# Designing a minibinder against 5'-deoxynucleotidase HDDC2

The target is the HD domain of 5'-deoxynucleotidase HDDC2 from Dictyostelium discoideum.

Target sequence: VSDHMYRMAMMGMCLDKKELIGEDGKEIDKMKIIKMALVHDLGESLVGDFTPHDKITKEEKYQLEKNAIIEITNTLSGEVGKEIFDLWQEYEDCKTNEALLVKDFDKFEMI

Starting binder sequence: LVWVRMMLAKGREVLRRGTAEERRILYEIGMRQLRRHPSPARRRALREIERIIRRGPDSAAAFRRALAVAVRGAERL

Folding the sequences together gives this model.
């Protein structure tokens, strides 16, 4: 589990500046993708993995994870807590070039 | 490009020992990465790879041909 996040963060660390460009030609923030890789699974690690027998929708799972992240980040300084939450949320939304790249890191690491 | 080289190395491993699903996943990741770094040569490679895979994306032979095209496109950086 921690090896997974570590390897994803290292994948981001190893990219050259010319590799940090989105499909739209915009620059990708290298430090942001490293941080995002570290926190992307935080919700699941806090609430645990659901079994096939759990009667829970994807929306309900998302809300459980989100609430858990809000709880833990509220124990941190406002700036630190906000950064972690924003990175996790951005990853879950999967719309920015950074989030899309980190999603690819995740898939690559799994195969 | 470091990311592309990592993708090609994984591609060779997946070709030897991977499932059709793993080949498809890696193909999709690789195509996105090539689109992130366009050049005339890489655009040509992308079109050729898409042509090869569209006809048989689960085929190891098609995947092998697509990988060879991707290697040539990546090495012209």
């Amino acid at each position: 589990v921690s090896d997974h996040m570590y390897r994803m963060a290292m994948m981001g660390m190893c990219l050259d500046k010319k590799e940090l460009i989105g499909e739209d030609g915009k620059e990708i923030d290298k430090m942001k993708i490293i941080k995002m890789a570290l926190v992307h699974d935080l919700g699941e690690s806090l609430v645990g993995d659901f079994t096939p027998h759990d009667k829970i929708t994807k929306e309900e799972k998302y809300q459980l994870e989100k609430n858990a992240i809000i709880e833990i980040t509220n124990t941190l300084s406002g700036e630190v807590g906000k950064e972690i939450f924003d990175l996790w949320q951005e990853y879950e939304d999967c719309k920015t070039n950074e989030a899309l790249l980190v999603k690819d890191f995740d898939k690559f690491e799994m195969i | 490009l470091v990311w592309v080289r990592m993708m090609l190395a994984k591609g060779r491993e997946v070709l030897r020992r991977g499932t059709a699903e793993e080949r498809r996943i890696l193909y999709e990741i690789g195509m996105r990465q090539l689109r992130r770094h366009p050049s005339p040569a890489r655009r040509r490679a992308l079109r050729e790879i898409e042509r090869i895979i569209r006809r048989g994306p689960d085929s190891a032979a098609a995947f092998r041909r697509a990988l060879a095209v991707a290697v040539r496109g990546a090495e012209r950086l």

Every structure and binding outcome here is computed, and none is measured.

Candidate 1. Applied to the starting binder, I29T with R36K is predicted to be detrimental to binding. On helix 2, binder I29 rests against target D104, K107 and F108, while binder R36 forms a salt bridge with target D104. The candidate has no reliable pose, but threonine plausibly offers too little hydrophobic surface. The start remains the working design.

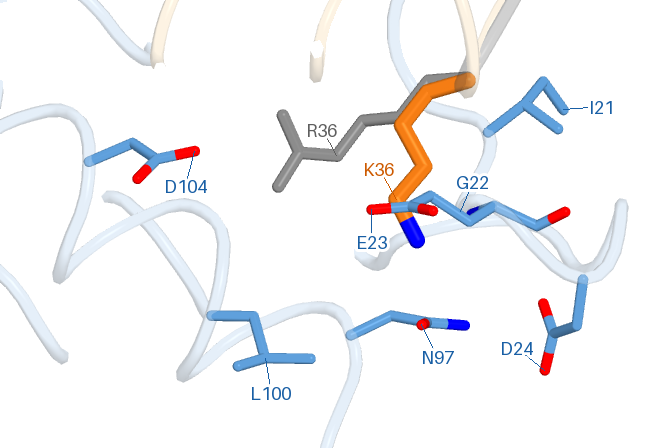
R36K laid onto the earlier pose, with the old side chain gray, the new one orange, and target residues including G22, E23 and D104 blue. Each close-up shows one of several predicted models, with close polar atoms joined by dashes; the text counts only contacts that most of the models share.

Candidate 2. Grafting M6T and R36K onto the working design leaves its predicted grip about the same. Binder T6 touches target M11 and F108, as methionine does. Binder K36 gives up the bridge to target D104 and lies against target I21 and E23. Neither substitution is kept, but tolerance of R36K here makes I29T the likelier culprit in candidate 1.

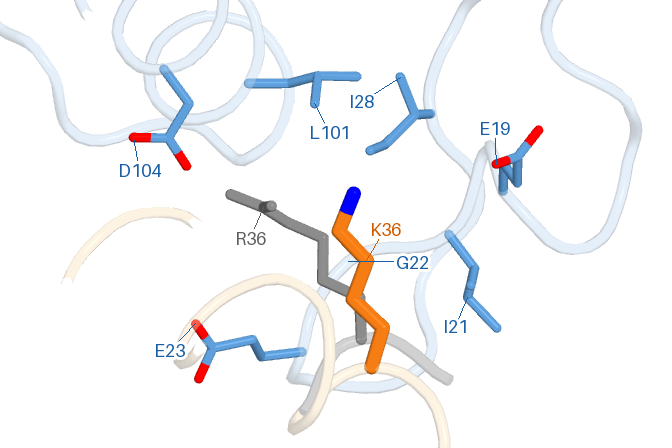
R36K beside target I21, G22, E23 and D104.

Candidate 3. The R35E substitution reduces predicted affinity. Binder R35, on helix 2, lies against target E23, so glutamate would put one negative charge beside another. Repulsion is a reasonable inference, though there is no dependable pose to confirm it.

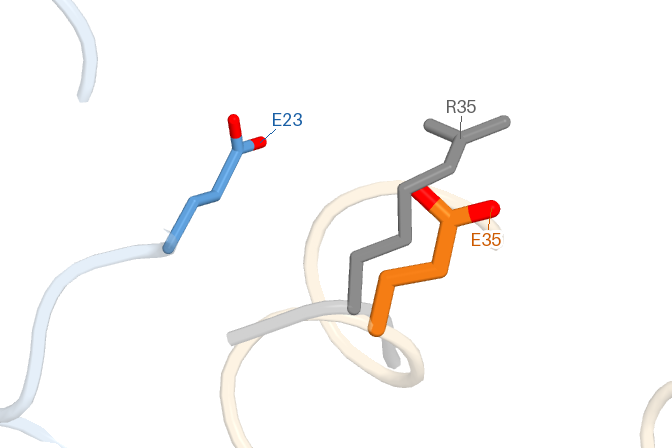
R35E beside target E23.

Candidate 4. W3F with K10T makes modelled binding weaker. On helix 1, binder W3 nestles among target M11, L15, F105 and F108. Binder K10 lies along target F108 and I111 and hydrogen bonds to the latter's backbone. Both replacements are smaller and may cover this hydrophobic surface less well, but their placement is uncertain and their effects cannot be separated.

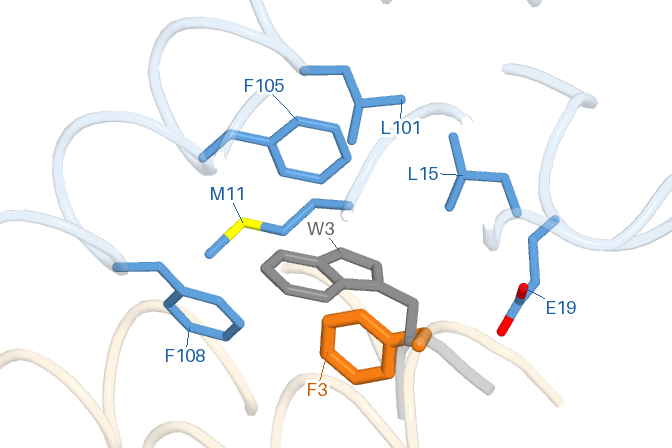
W3F among target M11, L15, F105 and F108.

Candidate 5. Against the working design, K10Q with L26V is predicted to bind more weakly. Binder K10 and L26 reach target F108 and I111 from helices 1 and 2, respectively. Shortening both could loosen that shared packing, although the new contacts cannot be read with confidence.

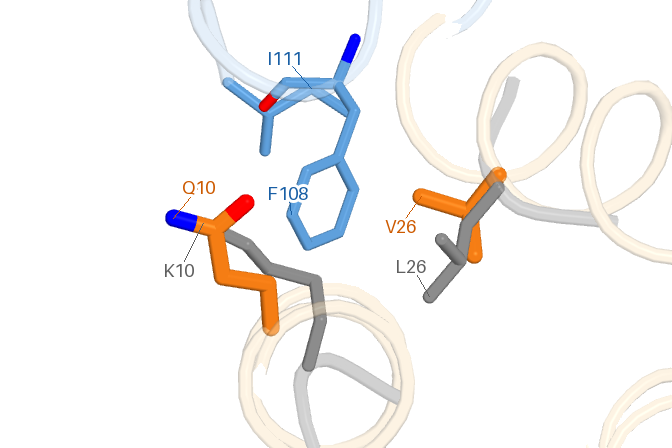
K10Q and L26V near target F108 and I111.

Candidate 6. For binding to the target, R23Y with I25T is predicted to be beneficial. Both sit on binder helix 2, where position 23 has no consistent target contact before or after. Binder T25 keeps isoleucine's contact with target I111 and adds target K107, so a small, partly polar residue may suit this spot. Elsewhere, binder R32 gains target E23, binder L26 loses target F108, and binder H37 loosens from target K18 and E19. Neither substitution can take sole credit, and both enter the working design.

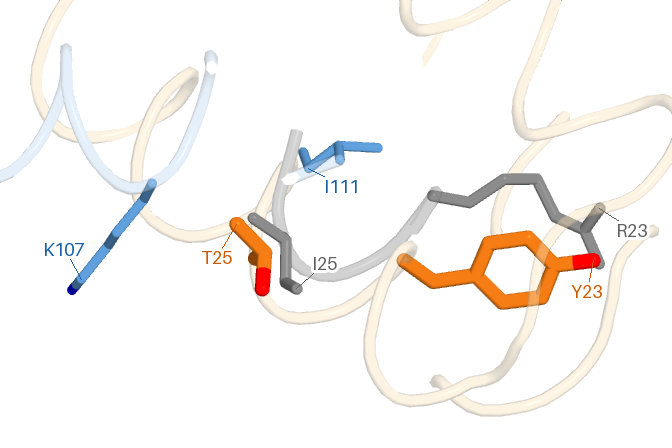
I25T and R23Y, shown with target K107 and I111.

Candidate 7. Applied to this binder, W3Y with L26F is expected to be detrimental. Tyrosine would bring a smaller ring and a polar hydroxyl into the hydrophobic site of binder W3. Phenylalanine might crowd the place where binder L26 meets target I111. With no trustworthy pose, either explanation remains possible.

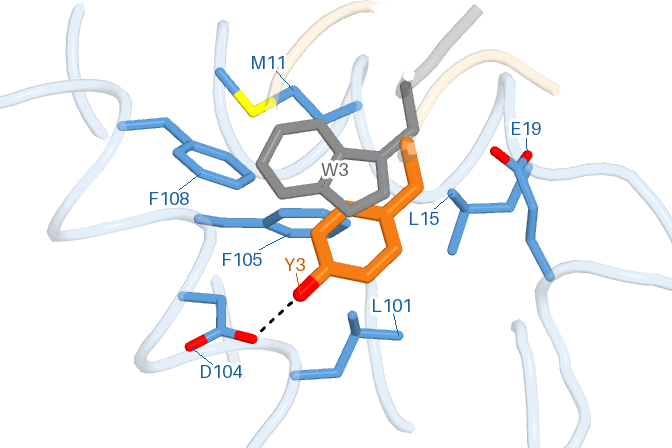
W3Y among target M11, L15, F105 and F108.

Candidate 8. Grafting T25I and H37F onto the working design loosens its predicted grip. Restoring isoleucine may forfeit the contact between binder T25 and target K107. Binder H37, in a loop, only grazes target K18 and E19, charged neighbours that offer phenylalanine little. The pose is uncertain, and the paired change leaves the contribution of T25 unsettled.

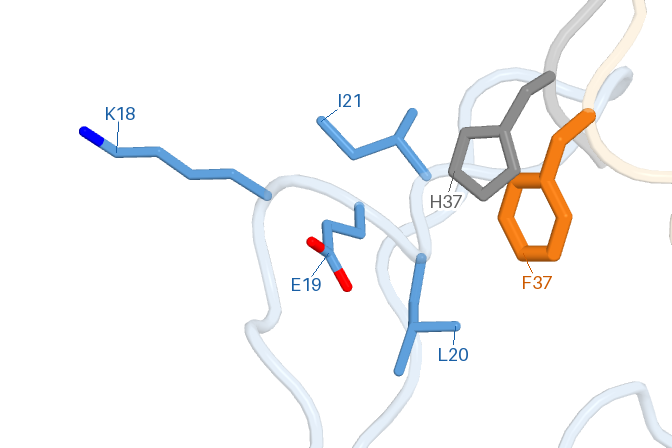
H37F near target K18, E19, L20 and I21.

Candidate 9. The W3I substitution sharply reduces predicted affinity. This time binder position 3 is tested alone. No reliable pose emerges, but isoleucine probably cannot span target M11, L15, F105 and F108 as tryptophan's broad double ring does. That reading also fits the setbacks involving phenylalanine and tyrosine.

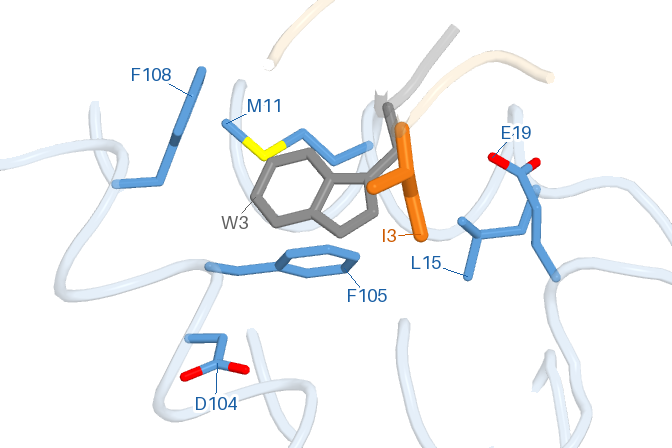
W3I among target M11, L15, F105 and F108.

Candidate 10. L26H with I29N makes computed binding far weaker. Binder L26 touches target I111, and binder I29 touches target D104, K107 and F108. The candidate cannot be placed confidently, but two polar replacements would erode the hydrophobic face of helix 2, echoing the suspicion about I29T.

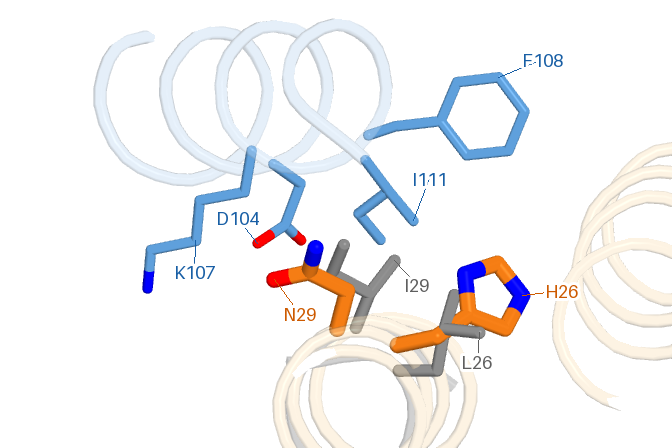
I29N and L26H laid onto the earlier pose, with target D104, K107, F108 and I111.

Candidate 11. Compared with the working design, M7Y is predicted to bind far more strongly. Binder M7, on helix 1, rests against target F108, whereas tyrosine only brushes it, so direct contact does not explain the gain. Elsewhere, binder V4 gains a backbone hydrogen bond to target E19, binder L26 regains target F108, and binder I29 loses target K107. Tyrosine may adjust how the helices sit on the target. M7Y joins the working design.

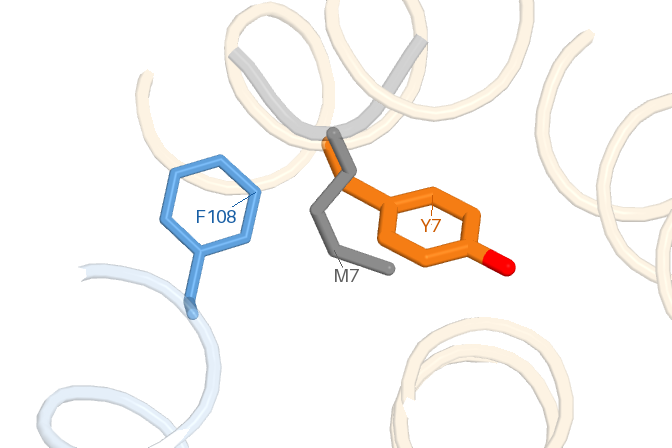
M7Y beside target F108.

Candidate 12. For binding to the target, K10R with E22D is predicted to be severely detrimental. Both substitutions preserve charge but alter shape. Binder K10 touches target F108 and I111, and binder E22, on helix 2, also meets that isoleucine. Arginine's bulkier tip or aspartate's shorter reach could spoil the fit, though no dependable pose shows which.

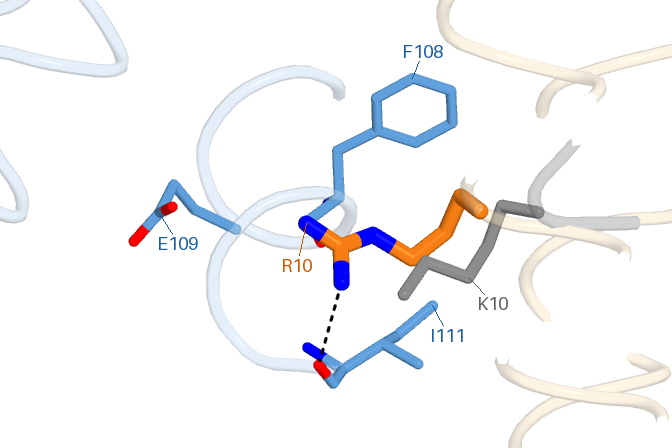
K10R near target F108, E109 and I111.

Candidate 13. Applied to the working design, V4K is predicted to be detrimental. Binder position 4 keeps its backbone hydrogen bond to target E19, and lysine adds no salt bridge there. Meanwhile, binder V2 loses its backbone bond to target E19, binder K10 its bond to target I111, and binder R35 a salt bridge with target E23. These scattered losses suggest a shift in how the binder sits.

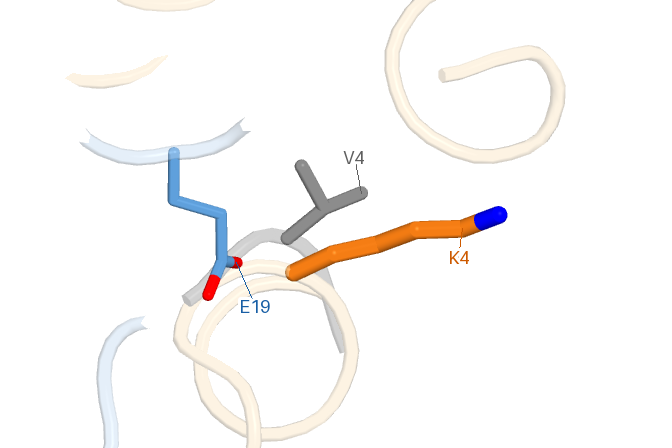
V4K beside target E19.

Candidate 14. Grafting A60P onto the working design greatly loosens its modelled grip. Binder position 60, on helix 4, has no steady target contact with either residue, so the contacts give no explanation. Proline lacks the amide hydrogen that helical bonding uses and may disturb the fold supporting the interface.

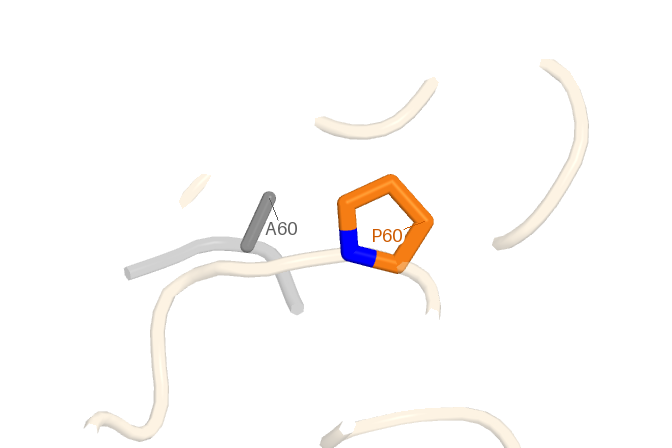
A60P with the old binder laid onto the new pose and no target residue close enough to draw.

Candidate 15. The E21R substitution is roughly neutral for predicted affinity. Binder position 21, on helix 2, has no lasting target contact with either charge, which may explain the tolerance. Binder K10 loses its hydrogen bond to target I111 at no evident cost. The substitution is not carried forward.

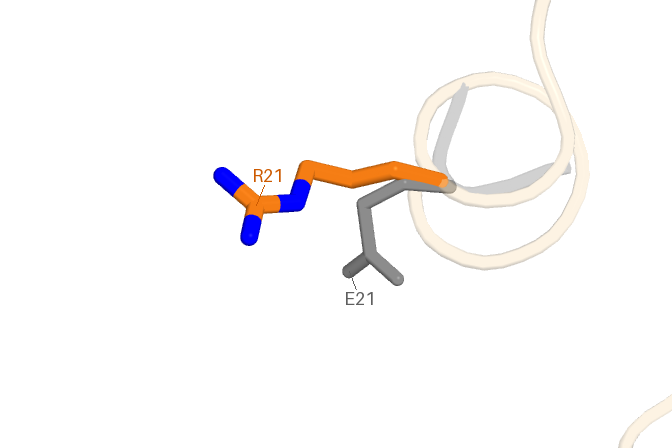
E21R, with no target residue close enough to draw.

Candidate 16. V2A with L77I makes predicted binding stronger. At the start of helix 1, binder A2 keeps the backbone hydrogen bond to target E19 and touches target C14, a contact valine makes in the starting binder but lacks in the working design. Binder position 77, at the chain's end, has no steady target contact either way, and binder K10 again loses its hydrogen bond. Alanine may fit more snugly, but its effect is not isolated. Both substitutions are kept.

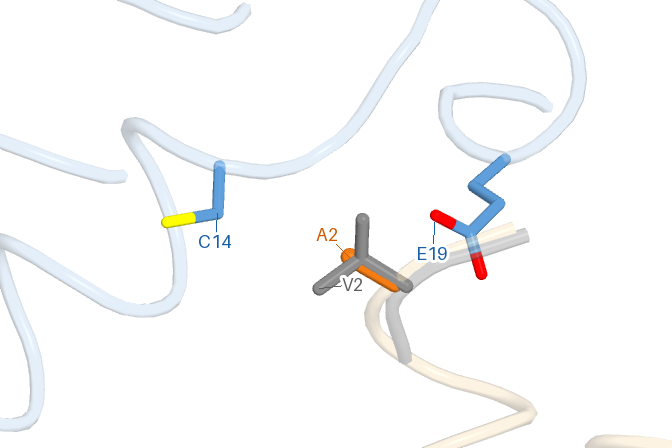
V2A beside target C14 and E19.

Candidate 16 is the best design overall. It carries V2A, M7Y, R23Y, I25T and L77I, has a confidently modelled interface, and is predicted to bind far better than the start.

Final binder sequence: LAWVRMYLAKGREVLRRGTAEEYRTLYEIGMRQLRRHPSPARRRALREIERIIRRGPDSAAAFRRALAVAVRGAERI

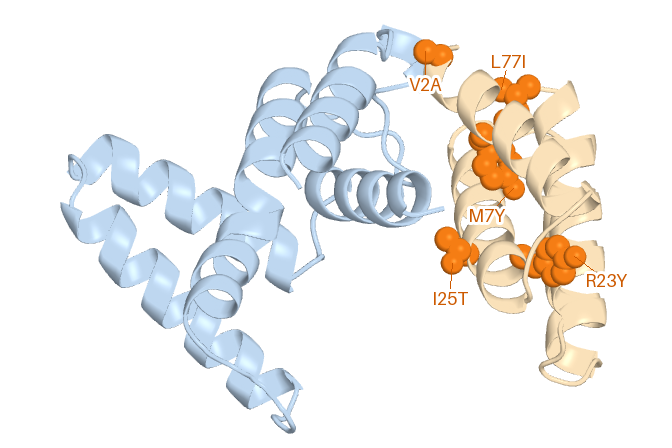
The final complex, with the target pale blue, the binder pale orange, and side chains that differ from the start as orange spheres.

The predictions favor a binder that covers the hydrophobic surface of target M11, L15, L101, F105, F108 and I111. Tryptophan at binder position 3 is the clearest preference there. Evidence from paired substitutions also supports aliphatic L26 and I29, and the long side chains of K10 and E22. The packing of binder K10 seems to matter more than its hydrogen bond. Tyrosine is strongly favored at binder position 7, perhaps indirectly, while the smaller A2 and T25 are favored in combination with I77 and Y23, respectively.

Around this patch, the favored design offers the backbone of binder positions 2 to 4 to target E19, and the positive charges of binder R32 and R35 to target D104 and E23. The predictions argue against shrinking binder W3, making positions 26 and 29 polar, or placing glutamate at 35, lysine at 4 or proline at 60. Even the charge-preserving pair of substitutions at positions 10 and 22 is strongly disfavored, which suggests that shape counts there as well as charge.